# Reading an antibody interface on a bacterial thioesterase

The target, a bacterial thioesterase domain-containing protein: MSETNNLMETLGITFTHLSSGKVEAVMPVTKSVCQPFGILHGGATIALAESVAGQGSLFLCTQDEKPAGTQVSCNHLSAVKEGDTVHATGTILHLGKTTHLWNIDITTSGGRLVSSVRVLNTILK

The starting antibody Fv: VH: EVQLVESGGGLVQPGGSLRLSCAASGFTDDVYWMHWVRQAPGKGLEWVASIIPEFDYTSYADSVKGRFTISADTSKNTAYLQMNSLRAEDTAVYYCAREYTGPGVLSPNTLGYWGQGTLVTVSS VL: DIQMTQSPSSLSASVGDRVTITCRASQSISSYLAWYQQKPGKAPKLLIYSASNLQSGVPSRFSGSRSGTDFTLTISSLQPEDFATYYCQQAYRYPLTFGQGTKVEIK

Co-folded model of the target and the binder:
């Protein structure tokens, strides 16, 4: 397969668990996802969380439904240095016909909480 | 040990109704799809309806919309399929099935667990 | 709806043969495809999920692969217990849809 240009591949996001209502993913903390001084960029963390919620919602949708992130709330709670890997655990909190609400906790490999994220997906037809 | 047991099948006249039950045991997940899949005699598999019980979140095949209603009682770990306005083409073995949700699984909407089925015959 | 076209409808084979069954999706489903085995009078049994991952307890002679929208189930050396009907199923979008099945018979 030729090279693919999408944000998840660019950031190195890999899904490690996909079931209805629970999604897990990892993202290596490489130089490309850090701010200039070697600390994981909070925006990259949010991109990881949105990727988790988007993928989770997609498998709950019909072919005519498209999940779109319409709100993200994130608390960044600790710094992560280049060389670590962050782990996202997404769980569904609300599953309706027009909205899905996901909770995503992002931790270091050692289990330290990095960010606490809520993502609201609106289900478009 | 995980188990799914269907009941409620039988012989019914066209236009009649039946209610199928699927009792689940040995499962620990709070959020999961439970499915009904049917197989007409000598034919292939056809998805019928699904529910995520915690949210009463349902989906139906076009062939059964408006006639079948899927529901669940989480306190009994049981899903139901209410089948109304039955037709000859609804004759099938009805299986309940549940998605596989072990740690590290990368297989959403995959039917990992199946009951042994209950036969519904719609005939004059 | 995503149509799953399975071929062949049936095949005859001998113990020890390599058997290949194909399934084509009418649109991209990424790798979200499952394979099931069903013996007469029994419920289907999951063999492969996500196109190529063997379910626990499934013998290693079974394998799955993907090329675009074409999916293949391979049995490398057919055993007596493998005579059954095989179904593919896309697990990408509702409505969930199955191929029509491939009956593998002893010759």
């Amino acid at each position: 397969m030729s090279e693919t240009n999408n944000l998840m591949e660019t950031l190195g996001i890999t899904f490690t668990h996909l079931s209805s209502g629970k999604v897990e993913a990892v993202m290596p903390v490489t130089k490309s996802v850090c701010q200039p001084f070697g600390i994981l960029h909070g925006g990259a963390t949010i991109a990881l969380a949105e990727s988790v919620a988007g993928q989770g919602s997609l498998f709950l949708c019909t072919q005519d439904e498209k999940p779109a992130g319409t709100q993200v709330s994130c608390n960044h709670l600790s710094a992560v240095k280049e060389g670590d890997t962050v782990h996202a655990t997404g769980t569904i909190l609300h599953l309706g016909k027009t909205t899905h609400l996901w909770n995503i906790d992002i931790t270091t490999s050692g289990g330290r909480l990095v960010s606490s994220v809520r993502v609201l997906n609106t289900i478009l037809k | 040990e995980v188990q799914l047991v269907e009941s409620g099948g039988g012989l019914v006249q066209p236009g009649g109704s039946l209610r199928l039950s699927c009792a689940a045991s040995g499962f620990t997940d709070d959020v999961y799809w439970m499915h009904w899949v049917r197989q007409a005699p000598g034919k292939g598999l056809e998805w019928v309806a699904s529910i995520i019980p915690e949210f009463d979140y349902t989906s139906y095949a076009d062939s059964v919309k408006g006639r079948f209603t899927i529901s669940a009682d989480t306190s009994k770990n049981t899903a139901y399929l209410q089948m109304n306005s039955l037709r000859a083409e609804d004759t099938a073995v009805y299986y309940c099935a549940r998605e596989y949700t072990g740690p590290g699984v990368l297989s959403p909407n995959t039917l990992g667990y199946w009951g042994q089925g209950t036969l519904v015959t719609v005939s004059s | 709806d995503i149509q799953m076209t399975q071929s062949p409808s049936s095949l005859s084979a001998s113990v020890g043969d390599r058997v290949t069954i194909t399934c084509r999706a009418s649109q991209s489903i990424s790798s979200y495809l499952a394979w099931y085995q069903q013996k007469p009078g029994k419920a289907p049994k999951l063999l492969i999920y996500s196109a190529s991952n063997l379910q626990s307890g499934v013998p290693s002679r079974f394998s799955g692969s993907r090329s675009g929208t074409d999916f293949t189930l391979t049995i490398s050396s057919l055993q007596p217990e493998d005579f059954a009907t095989y179904y593919c199923q896309q697990a990408y979008r509702y409505p969930l849809t199955f191929g029509q099945g491939t009956k593998v018979e002893i010759k």

The site combines a strand and loop from F15 to K22, a helix and loop from Q55 to E65, and a strand region from I92 to H100. Antibody residues carry H: for the heavy chain or L: for the light chain, numbered sequentially along each, and unprefixed residues belong to the target. All structures and binding outcomes here are computational estimates, and none has been measured. Each design is built on, and compared with, the best one so far, called the parent sequence.

1. The first substitution is H:N109Q in CDR-H3, where asparagine hydrogen-bonds to the backbone of F59. Predicted binding is essentially unchanged. Glutamine makes the same bond, suggesting that either amide can reach it. The starting design remains the parent sequence.

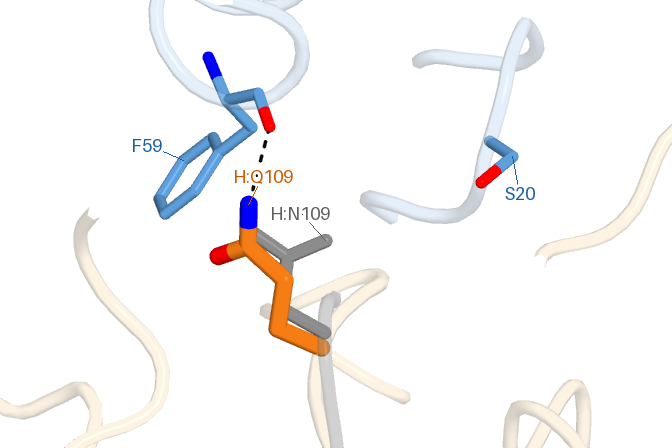
H:N109Q near S20 and F59, with the old side chain gray, the new one orange and target residues blue. Only one of the repeated predictions is pictured each time, with dashes for its possible hydrogen bonds; only those that persist from model to model count as bonds in the text.

2. This design combines H:W33S in CDR-H1 with H:E54K and H:F55Y in CDR-H2. The tryptophan hydrogen-bonds to S20 and rests against L60, the glutamate has no steady contact, and the phenylalanine lies along I92 to L95. The trio outperforms in silico and becomes the parent sequence. H:S33 only grazes S20 and H:K54 stays free, while H:Y55 keeps I92 and L95 and hydrogen-bonds to the I92 backbone. That bond may help, but no single substitution can take the credit.

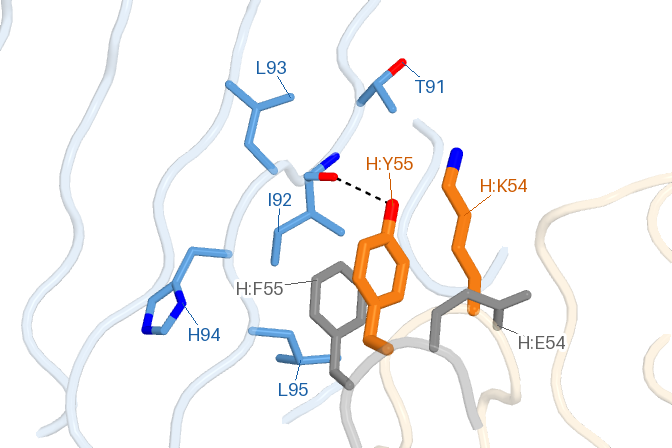
H:F55Y and H:E54K beside the target stretch T91 to L95.

3. In CDR-L3, L:R93I replaces an arginine lying against L58 and Q63. The prediction comes out about level, so arginine stays. Isoleucine keeps Q63 and trades L58 for T62, which may be an even exchange in this version of the loop.

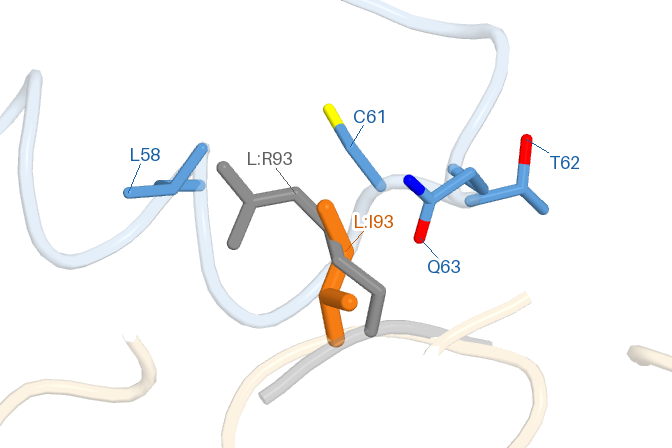
L:R93I with L58, C61, T62 and Q63.

4. H:S107G removes the side chain of a CDR-H3 serine that only brushes L18. The modelled interface holds steady, and the parent sequence stands. Glycine forms a backbone-to-backbone hydrogen bond with L18. Such bonds need no side chain, which probably explains why the serine is dispensable.

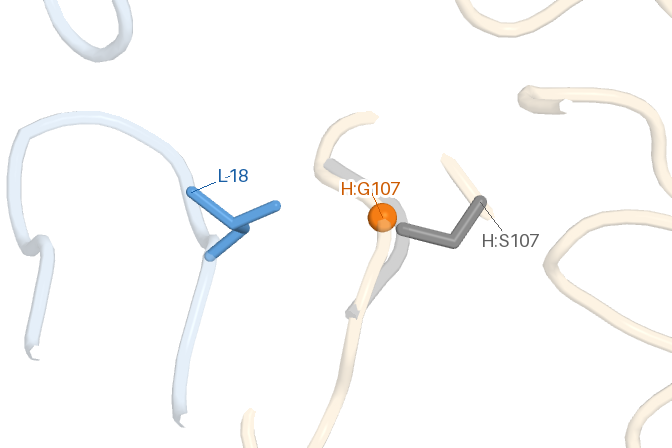
H:S107G next to L18.

5. H:Y55P puts proline in place of the tyrosine that covers I92 and L95 and bonds to the I92 backbone. This design underperforms in silico and is dropped. Proline touches L93 and H94 instead, and the hydrogen bond is gone. Its small ring likely cannot span the strand as an aromatic side chain does.

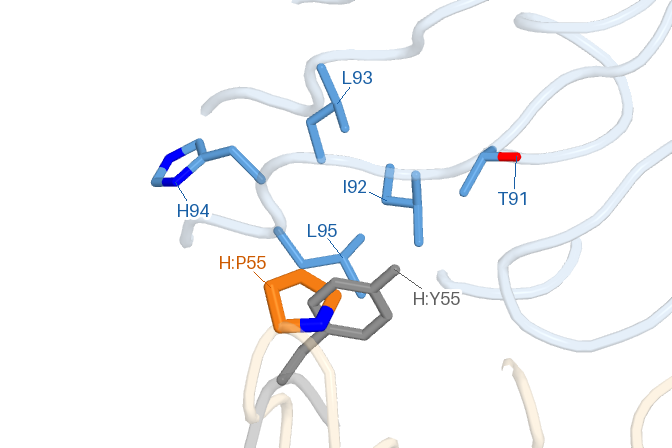
H:Y55P alongside T91, I92, L93, H94 and L95.

6. The CDR-H3 leucine changed by H:L106D stretches across F15, T16, H17 and L18. Predicted binding is weaker, and leucine is retained. Aspartate contacts only L18, while H:V105 loses its backbone bond with L18 and H:N109 its bond to S20. A short, charged side chain is probably a poor cover for this partly hydrophobic patch, and the effect seems to spread along the loop.

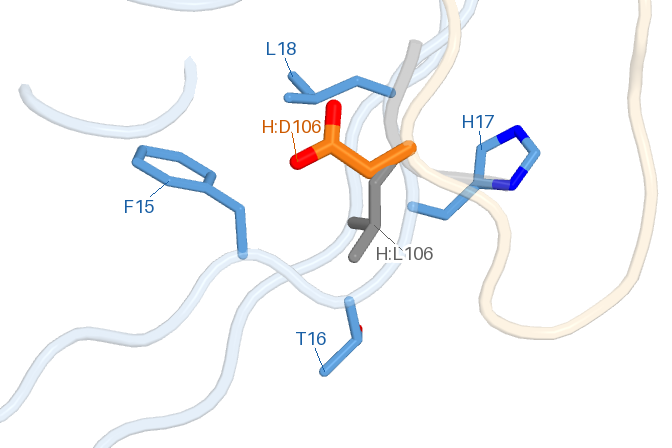
H:L106D facing F15, T16, H17 and L18.

7. H:G104V adds a side chain to a CDR-H3 glycine that makes only glancing contact with T16 and H17. It comes out behind in the prediction and is set aside. Valine merely grazes T16, and H:L106 loses F15, H17 and L18. Branching so close to the backbone may distort the loop without adding a useful contact.

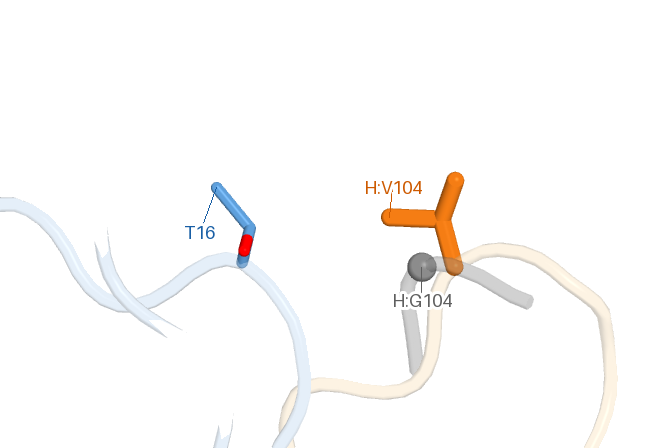
H:G104V near T16.

8. Next come H:E99D, H:V105P and L:Y94M together. The glutamate hydrogen-bonds to S20, the valine pairs backbones with L18, and the tyrosine touches L60 and T62 while pairing backbones with C61 and Q63. Predicted binding is far weaker, and all are discarded. The complex cannot be modelled reliably, so there are no new contacts to read. Aspartate has a shorter reach and proline lacks a backbone NH, but the responsibility cannot be assigned.

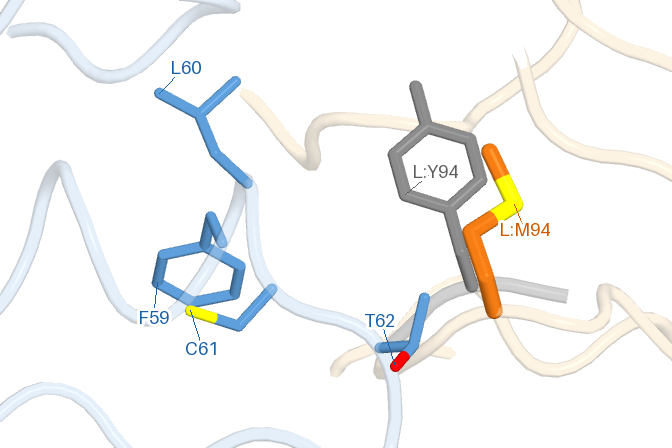
L:Y94M with F59, L60, C61 and T62.

9. H:G104D places aspartate at the glycine skimming T16 and H17. The design ties in silico, leaving the parent sequence in place. Aspartate hardly reaches T16, and H:L106 loses F15 and L18, but the backbones of H:G102 and H:P103 gain hydrogen bonds to H17. These may supply compensation that the valine design lacks.

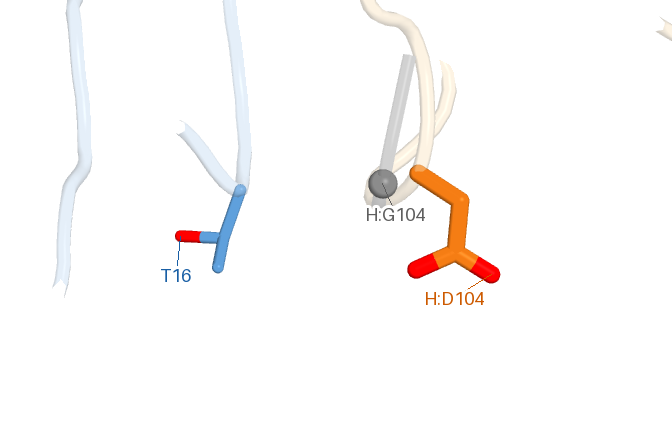
H:G104D near T16.

10. L:Y94P alone changes the CDR-L3 tyrosine that contacts L60 and T62 and shares backbone bonds with C61 and Q63. The modelled interface improves, and this becomes the parent sequence. Proline keeps only T62 and the Q63 bond, but the L:R93 backbone now bonds to Q63 and the H:T58 backbone to K97. Proline may stiffen CDR-L3 in a shape that suits the target loop, outweighing the lost contacts.

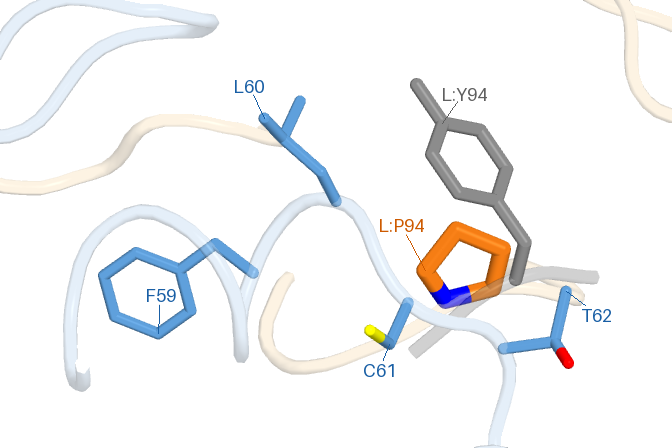
L:Y94P with F59, L60, C61 and T62.

11. H:Y57I replaces a CDR-H2 tyrosine that lies over L95, G96 and K97 and hydrogen-bonds to the L60 backbone. The substitution is predicted to weaken binding sharply and is not kept. Isoleucine retains only L95, while H:T58 loses its bond to K97 and L:P94 its contact with T62. Tyrosine appears to bridge separate parts of the site, a job needing both its length and its hydroxyl.

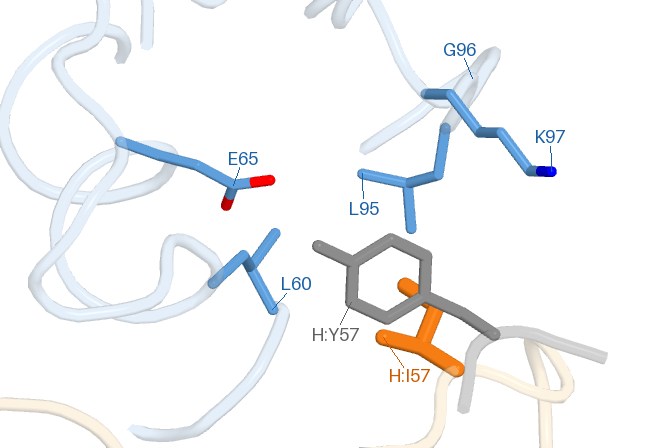
H:Y57I among L60, E65, L95, G96 and K97.

12. L:R93Y revisits the arginine, which now touches L58 and Q63, hydrogen-bonds to the backbones of T62 and E65, and bonds to Q63 through its own backbone. The design falls far behind in the prediction, so arginine stays. Tyrosine rests against T62 and Q63 without those bonds, and H:Y57 loses its bond to L60. Isoleucine was tolerated before this network formed, so the cost may reflect the arginine's larger role beside L:P94, the ring's bulk, or both.

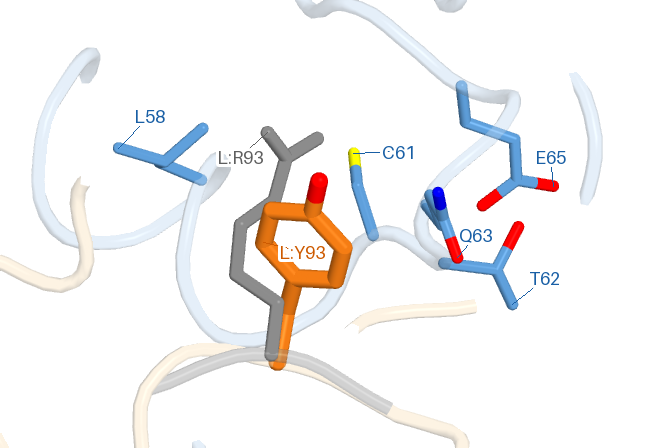
L:R93Y with L58, C61, T62, Q63 and E65.

13. In CDR-H3, H:T101R lengthens a threonine whose only contact is S19. Predicted binding is stronger, making this the parent sequence. Arginine keeps that contact and hydrogen-bonds to S19 and the S20 backbone. Elsewhere, H:I52 and H:P108 meet L60, and H:Y57 bonds to H100. A long hydrogen-bond donor seems well suited to this serine-rich turn, and may help seat the other loops.

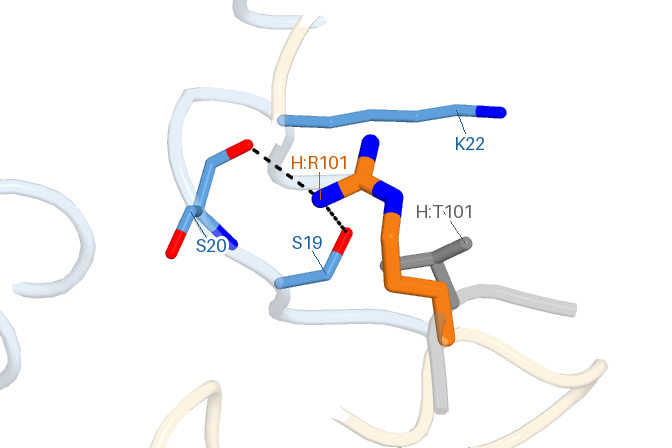
H:T101R beside S19, S20 and K22.

14. H:L106P swaps the leucine, now against F15, T16 and H17, for proline. The modelled interface deteriorates severely, and the substitution is dropped. Proline touches F15, T16 and L18 but not H17, and H:I52 loses L60 and L95. Since much of the local contact survives, the likelier problem is a constrained backbone between H:V105 and H:S107, where the loop pairs with the target strand.

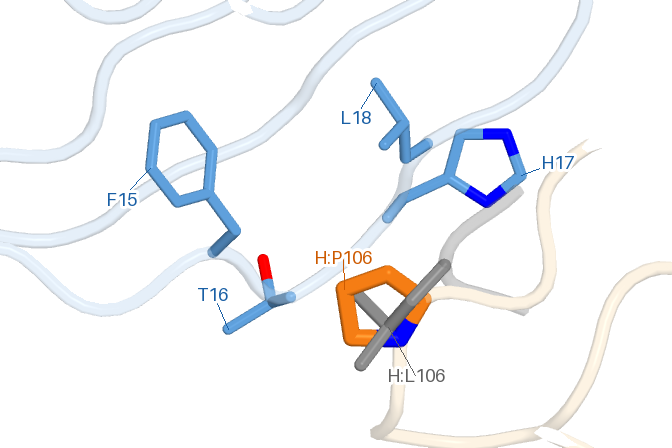
H:L106P facing F15, T16, H17 and L18.

15. This design joins H:Y32K, H:R101V and L:Y92F. The heavy-chain tyrosine only skims S20, the arginine bonds to S19 and S20, and the light-chain tyrosine sits against F59. Predicted binding is about the same, and the parent sequence is unchanged. H:V101 gives up the arginine's bonds, but H:K32 now touches S19 and bonds to the S20 backbone, while L:F92 keeps F59. Lysine may be standing in for arginine, though the substitutions are not tested separately.

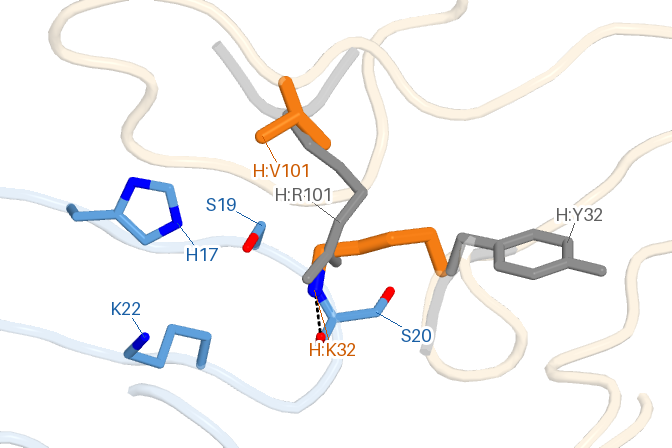
H:R101V and H:Y32K near H17, S19, S20 and K22.

16. H:G104E tries glutamate at the glycine that lightly touches T16 and H17. It neither gains nor loses ground in the prediction, so glycine remains. Glutamate only brushes T16, while H:G102 and H:P103 gain backbone bonds to H17, as with aspartate. The position seems to tolerate unbranched acidic side chains without making use of them.

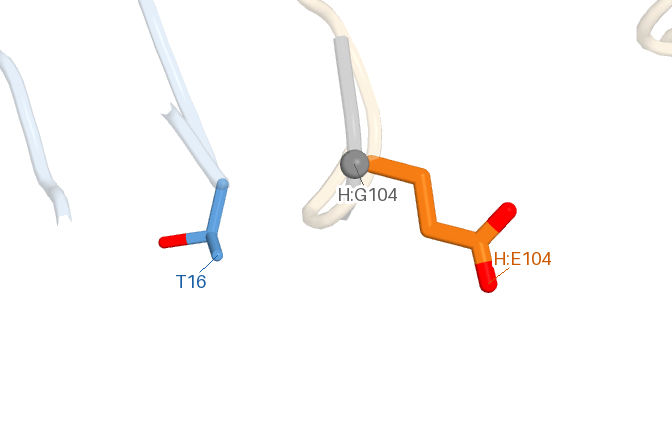
H:G104E near T16.

The best overall is design 13, carrying H:W33S, H:E54K, H:F55Y, H:T101R and L:Y94P. Its interface is confidently modelled, and its predicted binding is far stronger than that of the starting design.

Its sequence: VH: EVQLVESGGGLVQPGGSLRLSCAASGFTDDVYSMHWVRQAPGKGLEWVASIIPKYDYTSYADSVKGRFTISADTSKNTAYLQMNSLRAEDTAVYYCAREYRGPGVLSPNTLGYWGQGTLVTVSS VL: DIQMTQSPSSLSASVGDRVTITCRASQSISSYLAWYQQKPGKAPKLLIYSASNLQSGVPSRFSGSRSGTDFTLTISSLQPEDFATYYCQQAYRPPLTFGQGTKVEIK

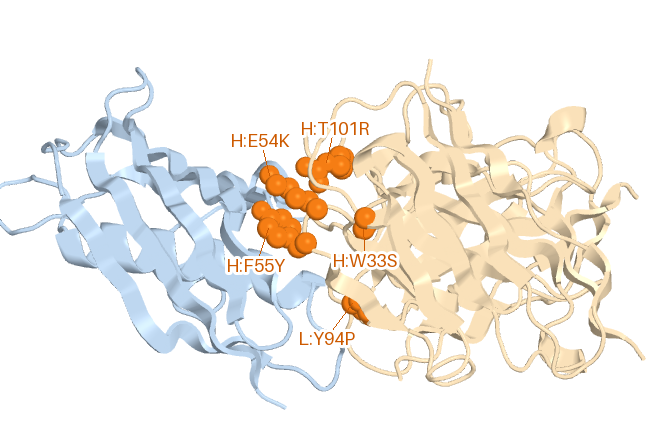
The whole final complex, with the target pale blue, the antibody pale orange and side chains that differ from the start as orange spheres.

Along F15 to S20, the predictions favor a CDR-H3 that pairs backbones with L18 through H:V105 and H:S107 and lays a hydrophobic leucine, H:L106, across the strand. The turn at S19 and S20 suits long polar side chains: H:E99 and H:R101, or possibly lysine at H:32 in the arginine's stead.

Across I92 to H100, they favor tyrosines at H:55 and H:57, whose rings cover the surface around L95 while their hydroxyls can reach the target backbone. From L58 to E65, they favor an aromatic ring at L:92 against F59, proline at L:94, and arginine at L:93 to bond along the loop.

The substitutions to avoid, by these predictions, are proline at H:55, isoleucine at H:57, valine at H:104, aspartate or proline at H:106, tyrosine at L:93, and the combination of H:E99D, H:V105P and L:Y94M. Glycine at H:107, glutamine at H:109 and an acidic residue at H:104 are tolerated but bring no predicted gain.